Changes to a nanobody modeled against ribonuclease VapC

The starting design was a 125-residue nanobody (VHH) set against a mostly helical face of the ribonuclease VapC from Enterobacterales. Every structure here was modeled, and every effect on binding is a prediction rather than a measurement.

Target sequence: MYMFDTNTVSHLFRQHPQVLNVMEKLPPSAVCISSVTEAELLYGVAKRRNKALQSMVEAFLAAVTVYAWDSEAARCYGEMRATMERKGKIMGAIDQLIAAHAQSRGATLVTNDRAFAMVPGLAVEDWTR

Starting nanobody: QVQLQESGGGLVQAGGSLRLSCAASGRTSNIWDMGWFRKAPGKEREFVAAITRLKGNTYYADSVKGRFAFSRDNAKNTVYLQMNSLKPEDTAVYYCVASHFLITEEFPGSKLLYWGQGTQVTVSS

In silico complex, binder last:
Amino acid sequence: MYMFDTNTVSHLFRQHPQVLNVMEKLPPSAVCISSVTEAELLYGVAKRRNKALQSMVEAFLAAVTVYAWDSEAARCYGEMRATMERKGKIMGAIDQLIAAHAQSRGATLVTNDRAFAMVPGLAVEDWTR
Amino acid sequence: QVQLQESGGGLVQAGGSLRLSCAASGRTSNIWDMGWFRKAPGKEREFVAAITRLKGNTYYADSVKGRFAFSRDNAKNTVYLQMNSLKPEDTAVYYCVASHFLITEEFPGSKLLYWGQGTQVTVSS
């Protein structure tokens, strides 16, 4: 199971050739997003008021599994945040929610943001490389 | 490799109905969306409808909403377009499409699309 962050979804919308090459090898059931990522996509639609973006986001959300950020994600988040603070590691709030959600579901987070490397035990792949 | 076989086109009077079918074969497990485009003489090819493989959600061009209904069978290798209340302006060659990603009017997914040969729909006034 691969969980996409917002940046990876943006690369898909821009037809990044390496991301598409991996995608064409996978069934749609292998891909998911967090409802946190859903919220970011919907914010981008509301902010930009762009019909092309709206159509792409609607089509994407119709096609993939969206997991609600739940109590198991919250448990992982509390442990992850406390551990990272003890080590002096700072991560943006939205990114930390997504990292915890991926970990709680045993999913590989697909992102090109190197900040996720600071999260202990999180499986991460960068499909842009 | 995905091959698409359309059927169900033909001649019908305005107000009538037709049902198009598209059977997919080959490596279909990696297909995200299936859909229909149409090309009328003197017009650019246009998006008609799509259905998502995983969730079965459908979406339509504004020009066909409420008149066309897209569905799939449980084998997930065949999709159907029920066309009701047909108008002369629906006259076109209808192409079945399969994609490794999304099929939308706004997304040029041509790199990942497989196209059928097309089936003629003619609506007489």
């Amino acid at each position: 199971m691969y969980m996409f962050d917002t940046n990876t979804v943006s690369h898909l919308f821009r037809q990044h050739p390496q991301v598409l090459n991996v995608m064409e090898k996978l069934p749609p059931s292998a891909v998911c997003i967090s409802s946190v990522t859903e919220a970011e996509l919907l914010y981008g639609v509301a902010k930009r008021r762009n019909k092309a973006l709206q159509s792409m986001v609607e089509a994407f959300l119709a096609a993939v599994t969206v997991y609600a950020w739940d109590s198991e994600a919250a448990r992982c988040y509390g442990e992850m945040r406390a551990t990272m603070e003890r080590k002096g590691k700072i991560m943006g709030a939205i990114d930390q929610l997504i990292a915890a959600h991926a970990q709680s579901r045993g999913a590989t987070l697909v992102t090109n943001d190197r900040a996720f490397a600071m999260v202990p035990g999180l499986a991460v792949e960068d499909w842009t490389r | 490799q995905v091959q698409l076989q359309e059927s169900g086109g033909g001649l019908v009077q305005a107000g009538g109905s037709l049902r198009l079918s598209c059977a997919a074969s080959g490596r279909t497990s990696n297909i995200w969306d299936m859909g229909w485009f149409r090309k009328a003489p003197g017009k650019e090819r246009e998006f008609v409808a799509a259905i998502t493989r995983l969730k079965g959600n459908t979406y339509y061009a504004d020009s066909v909403k409420g008149r066309f209904a897209f569905s799939r069978d449980n084998a997930k290798n065949t999709v159907y377009l029920q066309m009701n209340s047909l108008k002369p302006e629906d006259t076109a060659v209808y192409y079945c499409v399969a994609s490794h990603f999304l099929i939308t009017e706004e997304f040029p997914g041509s790199k990942l699309l497989y196209w059928g040969q097309g089936t003629q729909v003619t609506v007489s006034s």

Numbering runs sequentially along each chain, without an antibody scheme. In CDR1, N30 hydrogen-bonded to the backbone of target E24, and W32 lay against target M23, P28, V31, A63 and V64. In CDR2, T52, K55 and N57 hydrogen-bonded to the target backbone at L61, A62 and V64, while L54 rested on target P28 and S29. CDR3 covered a largely hydrophobic patch that included target L12, F13, L20, M23, M56 and F60. All changes were in the nanobody, and each design was built on and compared with the baseline, the best design up to that point.

1. In our computational screen, T104P was predicted to weaken binding. T104 in CDR3 had grazed target S55 and A59, whereas proline made no lasting contact, and nanobody F107 lost its packing on target F13. Proline restricts the backbone and may have shifted the loop. The change was dropped.

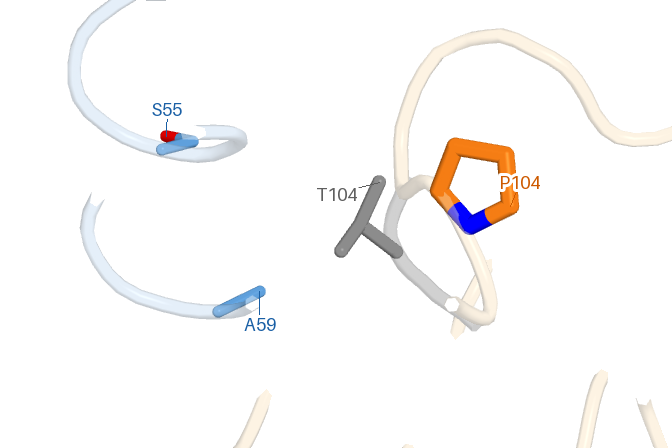
T104P near target S55 and A59, with the old side chain in gray, the new one in orange and target residues in blue. Dashes in these pictures mark polar contacts in a single prediction; the text goes by what most predictions agree on, which may be fewer bonds.

2. Together, N30D, T52Y and P108N lowered predicted affinity. D30 kept its packing on target L26 but lost K25 and the hydrogen bond to the E24 backbone, which a carboxylate cannot donate. Y52 reached target A59 but gave up its hydrogen bond to the A62 backbone, as did nanobody N57. Position 108 had no stable contact either way. The lost bonds may explain the result, although no change was isolated, and none was kept.

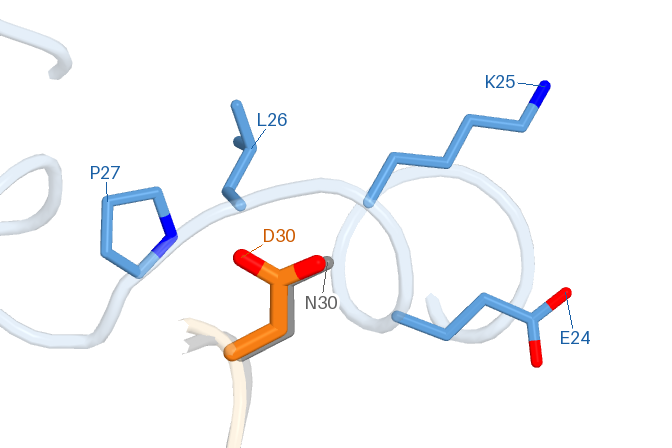
N30D with target E24, K25, L26 and P27.

3. We assessed S29M, and the nanobody was predicted to fall far below the baseline. Its CDR1 serine had only brushed target P27 and P28, yet with methionine no reliable binding mode was found. Such light contacts did not explain so large a loss. Serine stayed.

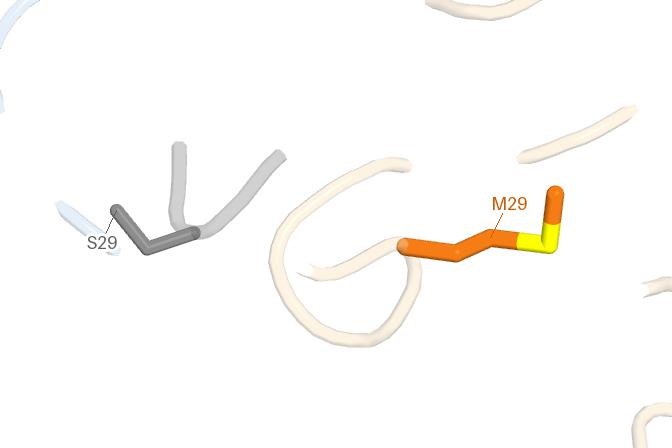
S29M, with the variant overlaid on the baseline pose and no target residue near enough to draw.

4. For I31T, K55R and Y59T, the predicted outcome was a large loss. The complex could not be modeled with confidence. In the baseline, K55 had hydrogen-bonded to the backbone of target L61 and V64, Y59 had packed on target A59, and I31 had skimmed target P28. Arginine keeps lysine's charge but may not fit the same backbone site, though either threonine could also have been responsible. All three were discarded.

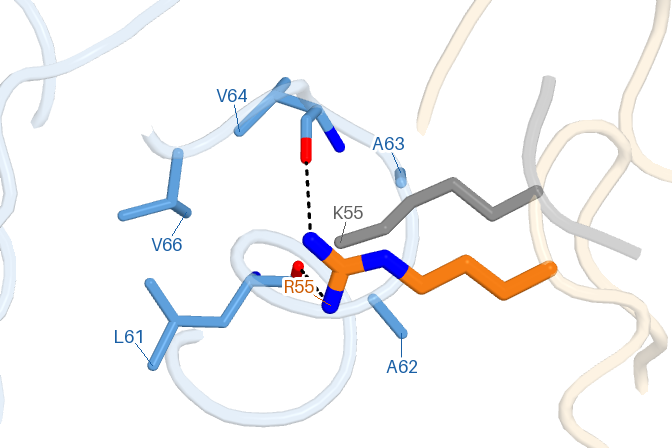
K55R with target L61, A62, A63, V64 and V66.

5. F101G was predicted to strengthen binding. The CDR3 phenylalanine had packed on target L12, M23 and F60, while glycine only grazed M23. Elsewhere, nanobody S110 gained a hydrogen bond to target Q15, W32 gained packing on target P27 and Y59 on target A62, although N30 lost target K25. Removing the ring, or freeing the backbone, may have let the loops settle better. This design became the baseline.

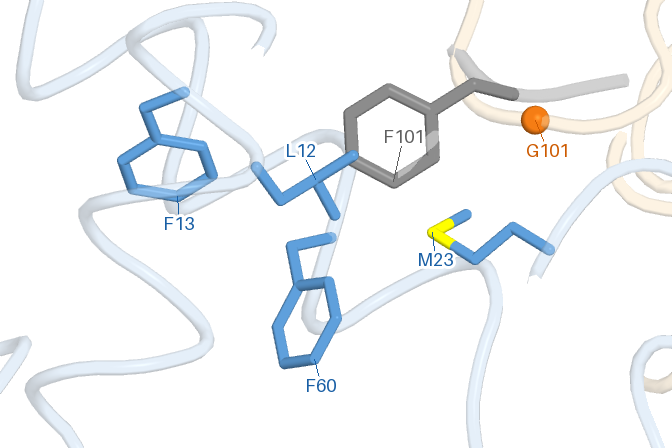
F101G with target L12, F13, M23 and F60.

6. The T104V change left predicted affinity about the same. Valine, shaped like threonine but without its hydroxyl, turned a glancing contact with target M56 into packing, while nanobody W32 lost target P27. These small shifts may have offset each other, and the baseline stood.

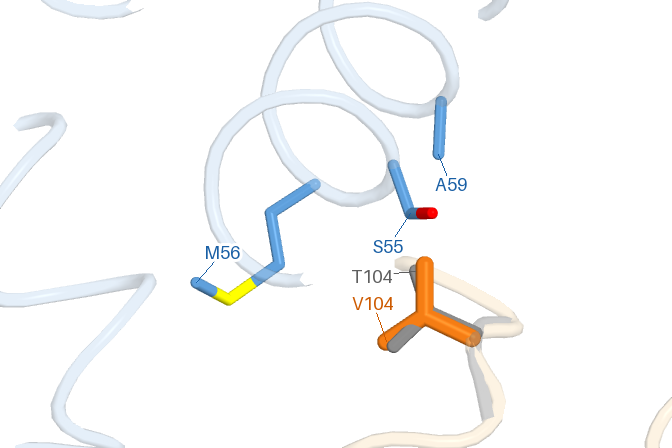
T104V with target S55, M56 and A59.

7. We assessed S29E, L102I and F107H, and the design was predicted to outperform the baseline. H107 gave up phenylalanine's packing on target F13 and M56, but stayed against Q15 and hydrogen-bonded to the F13 backbone, which a phenyl ring cannot do. I102 kept target F13 and F60 and exchanged L12 for A59, and nanobody T104 now packed on target M56. E29, like serine, only brushed target P27 and P28. The new hydrogen bond was a plausible contributor, but it was not isolated. All three were carried forward.

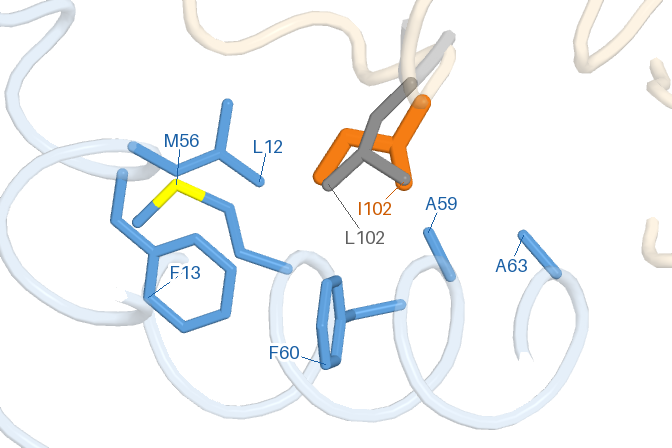
L102I with target L12, F13, M56, A59, F60 and A63.

8. The computed outcome for L54D was a large loss. The CDR2 leucine had packed on target P28, S29 and V64, and aspartate yielded no dependable model of the complex. A short, charged side chain probably paid to shed water against this mostly nonpolar surface and gained little in return. Leucine was retained.

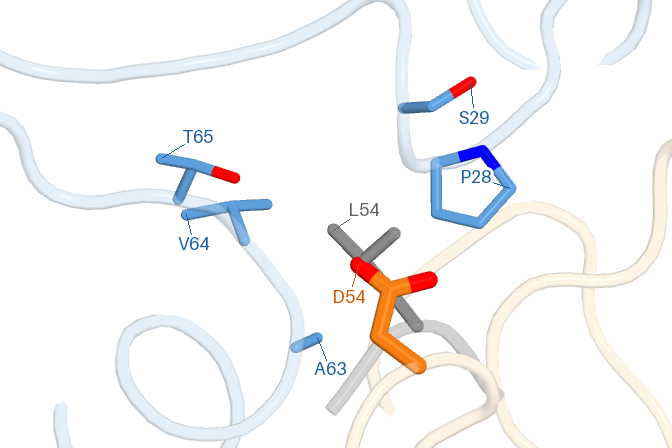
L54D overlaid on the baseline pose, with target P28, S29, A63, V64 and T65.

9. In the screen, R53M, T104V and L113N were together predicted to strengthen binding. Positions 53 and 113 had no stable target contact before or after, and V104 packed on target M56 as threonine had. Packing on target V64 passed from nanobody L54 to K55. The contacts did not explain the gain, and T104V alone had been neutral on an earlier baseline. All three entered the baseline.

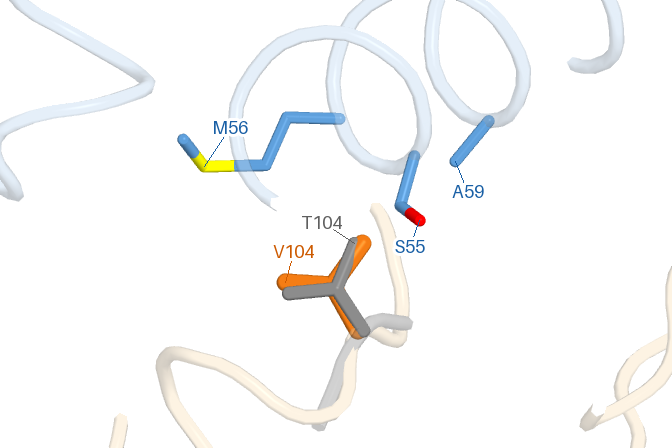
T104V in this three-change design, with target S55, M56 and A59.

10. The I31T, P108E and K111P changes sharply reduced predicted affinity, leaving no trustworthy placement on the target. In the baseline, K111 in CDR3 had packed on target L20, hydrogen-bonded to N21 and formed a salt bridge with E24, while I31 and P108 had little or no contact. I31T had also been in design 4, which made it a suspect without establishing its role. The set was dropped.

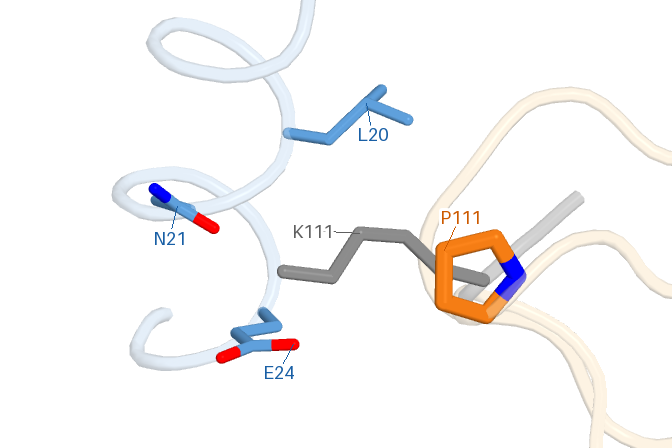
K111P overlaid on the baseline pose, with target L20, N21 and E24.

11. We assessed K111P alone, and it was predicted to perform like the baseline. Proline kept the packing on target L20 but lost the hydrogen bond and salt bridge, which apparently contributed little on balance. The loss in design 10 therefore seemed to require I31T, P108E or both. Lysine remained.

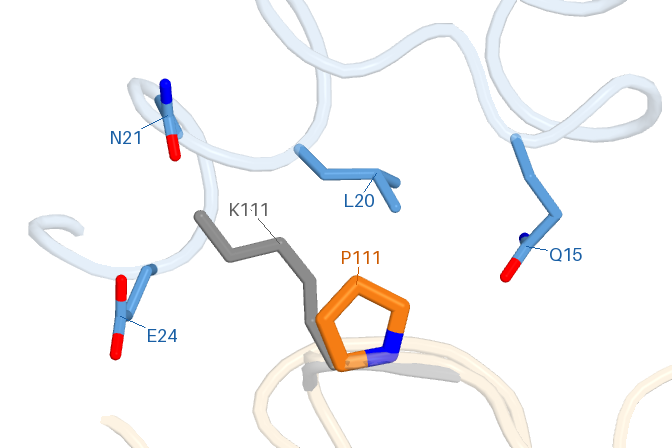
K111P with target Q15, L20, N21 and E24.

12. For R27E, I31F and L112V, the predicted outcome was a wash. The shorter V112 lost leucine's packing on target L20 and E24, E27 made no lasting contact, and F31 skimmed target P28 as isoleucine had. Nanobody N30 gained a hydrogen bond to the target E24 backbone and W32 added target F60 and A63, but H107 lost its hydrogen bond. Gains in CDR1 may have balanced losses in CDR3. None of the changes was adopted.

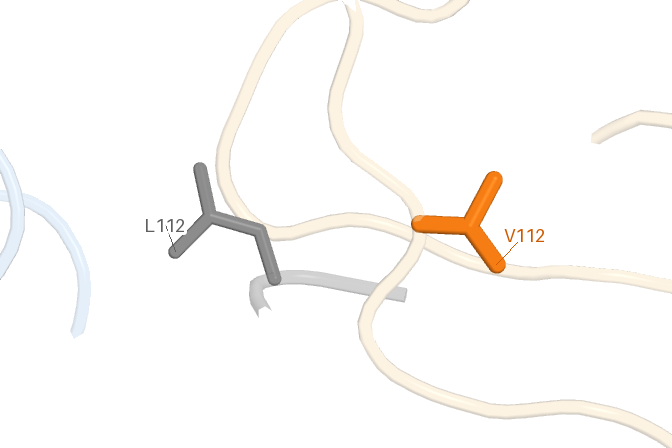
L112V, with the baseline nanobody overlaid on the new pose and no target residue near enough to draw.

13. In combination, L54Y, Y59A and L112Y were predicted to weaken binding. Y54 preserved the packing on target P28 and S29, but truncating nanobody Y59 removed its contact with target A59. Y112 packed on target L20 and N21 and hydrogen-bonded to N21, while nanobody K111 lost its contacts with both. The new tyrosine may thus have displaced its neighbor more than it added to the interface. Blame could not be assigned to one change, and the baseline was kept.

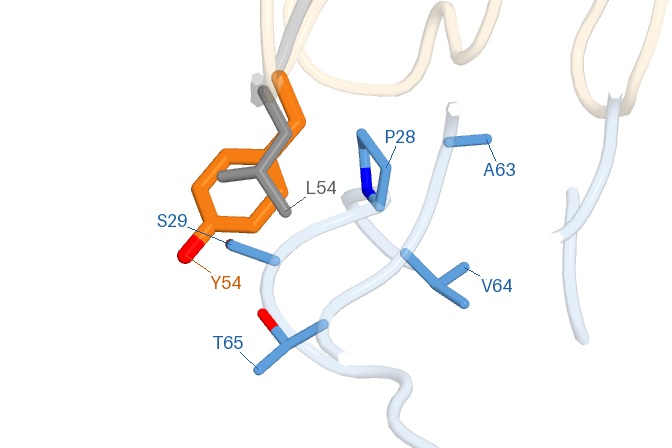
L54Y with target P28, S29, A63, V64 and T65.

14. The E29D, N30S and I102L changes had little effect on predicted affinity. D29 brushed target P27 and P28 as glutamate had, and S30 reduced the packing on target L26 to a light touch. L102 packed on the same target F13, A59 and F60 as isoleucine, suggesting that either isomer suited this patch. The changes were not carried forward.

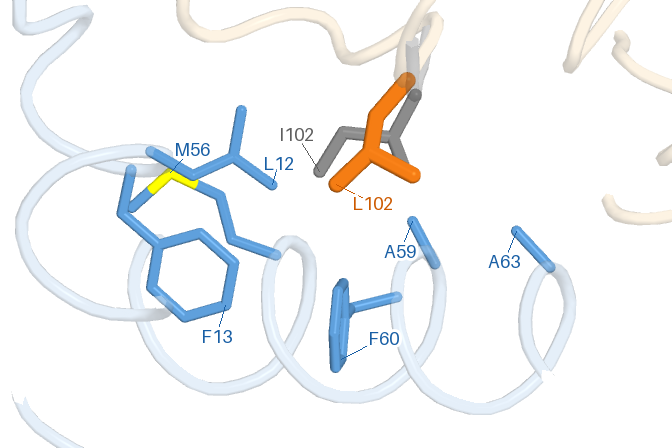
I102L with target L12, F13, M56, A59, F60 and A63.

15. We assessed W32Y, K55N and N57P, and the design was predicted to fall far short of the baseline. No credible complex emerged. W32 had packed on target M23, P28, V31 and V64 and hydrogen-bonded to the L26 backbone, while K55 and N57 had bonded to the target backbone at L61, V64 and A62. Tyrosine offers a smaller ring, asparagine a shorter reach and proline no hydrogen-bond donor, so several anchors were probably disturbed at once. All three were discarded.

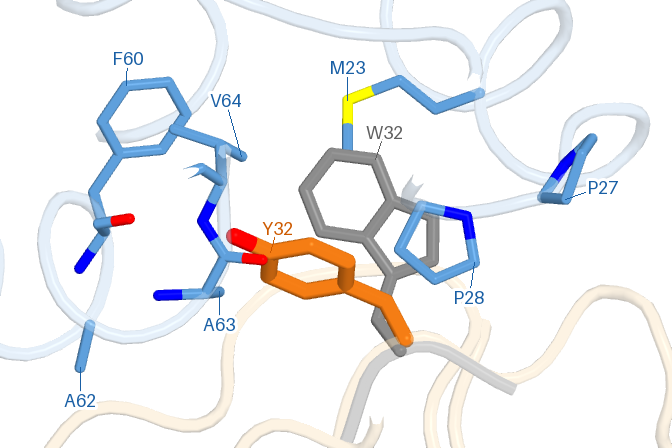
W32Y overlaid on the baseline pose, with target M23, P27, P28, F60, A62, A63 and V64.

16. The computed outcome for N57S was essentially no change. Serine lost the hydrogen bond to the target A62 backbone and only grazed that residue, while packing on target V64 passed from nanobody K55 to L54. The bond appeared dispensable, perhaps because nanobody T52 also bonded to A62. Asparagine was kept.

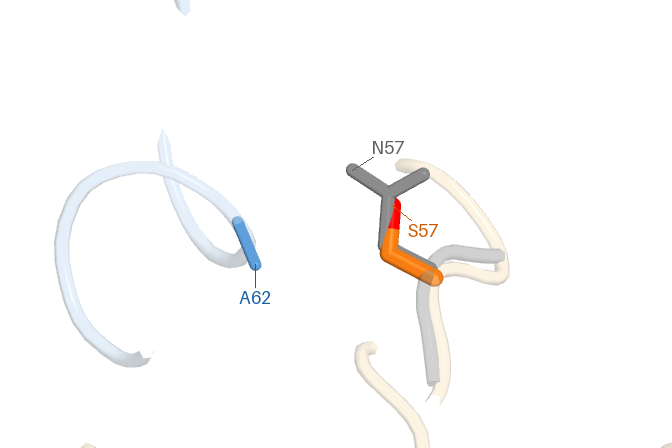
N57S with target A62.

Design 9 was the best overall and was predicted to bind far better than the start, with a confidently modeled interface. It carried S29E, R53M, F101G, L102I, T104V, F107H and L113N.

Final nanobody: QVQLQESGGGLVQAGGSLRLSCAASGRTENIWDMGWFRKAPGKEREFVAAITMLKGNTYYADSVKGRFAFSRDNAKNTVYLQMNSLKPEDTAVYYCVASHGIIVEEHPGSKLNYWGQGTQVTVSS

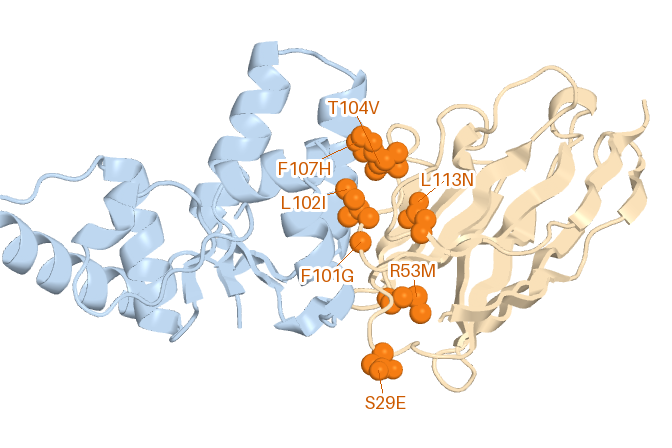
The final complex, with the target in pale blue, the nanobody in pale orange and side chains that differ from the start as orange spheres.

Against this target, the predictions favored hydrophobic packing combined with hydrogen bonds to the target backbone. In CDR1, the large ring of W32 covered target M23, P28, V31 and V64. In CDR2, leucine at 54 suited target P28 and S29, T52 and K55 bonded to the target backbone between L61 and V64, and Y59 rested on target A59. Designs altering 32, 52, 55 or 59 all fared worse, though always alongside other changes.

In CDR3, the predictions favored glycine over phenylalanine at 101, the only improvement traced to a single change. They supported leucine or isoleucine at 102 against target F13 and F60, and threonine or valine at 104 beside target M56. Histidine at 107, bonded to the target F13 backbone, arrived within an improved set. The N57 hydrogen bond and the K111 salt bridge were each dispensable.

The predictions argued against aspartate at 54, methionine at 29 and proline at 104, each tested alone. Threonine at 31 and replacements of P108 appeared only in weaker combinations and so warranted caution.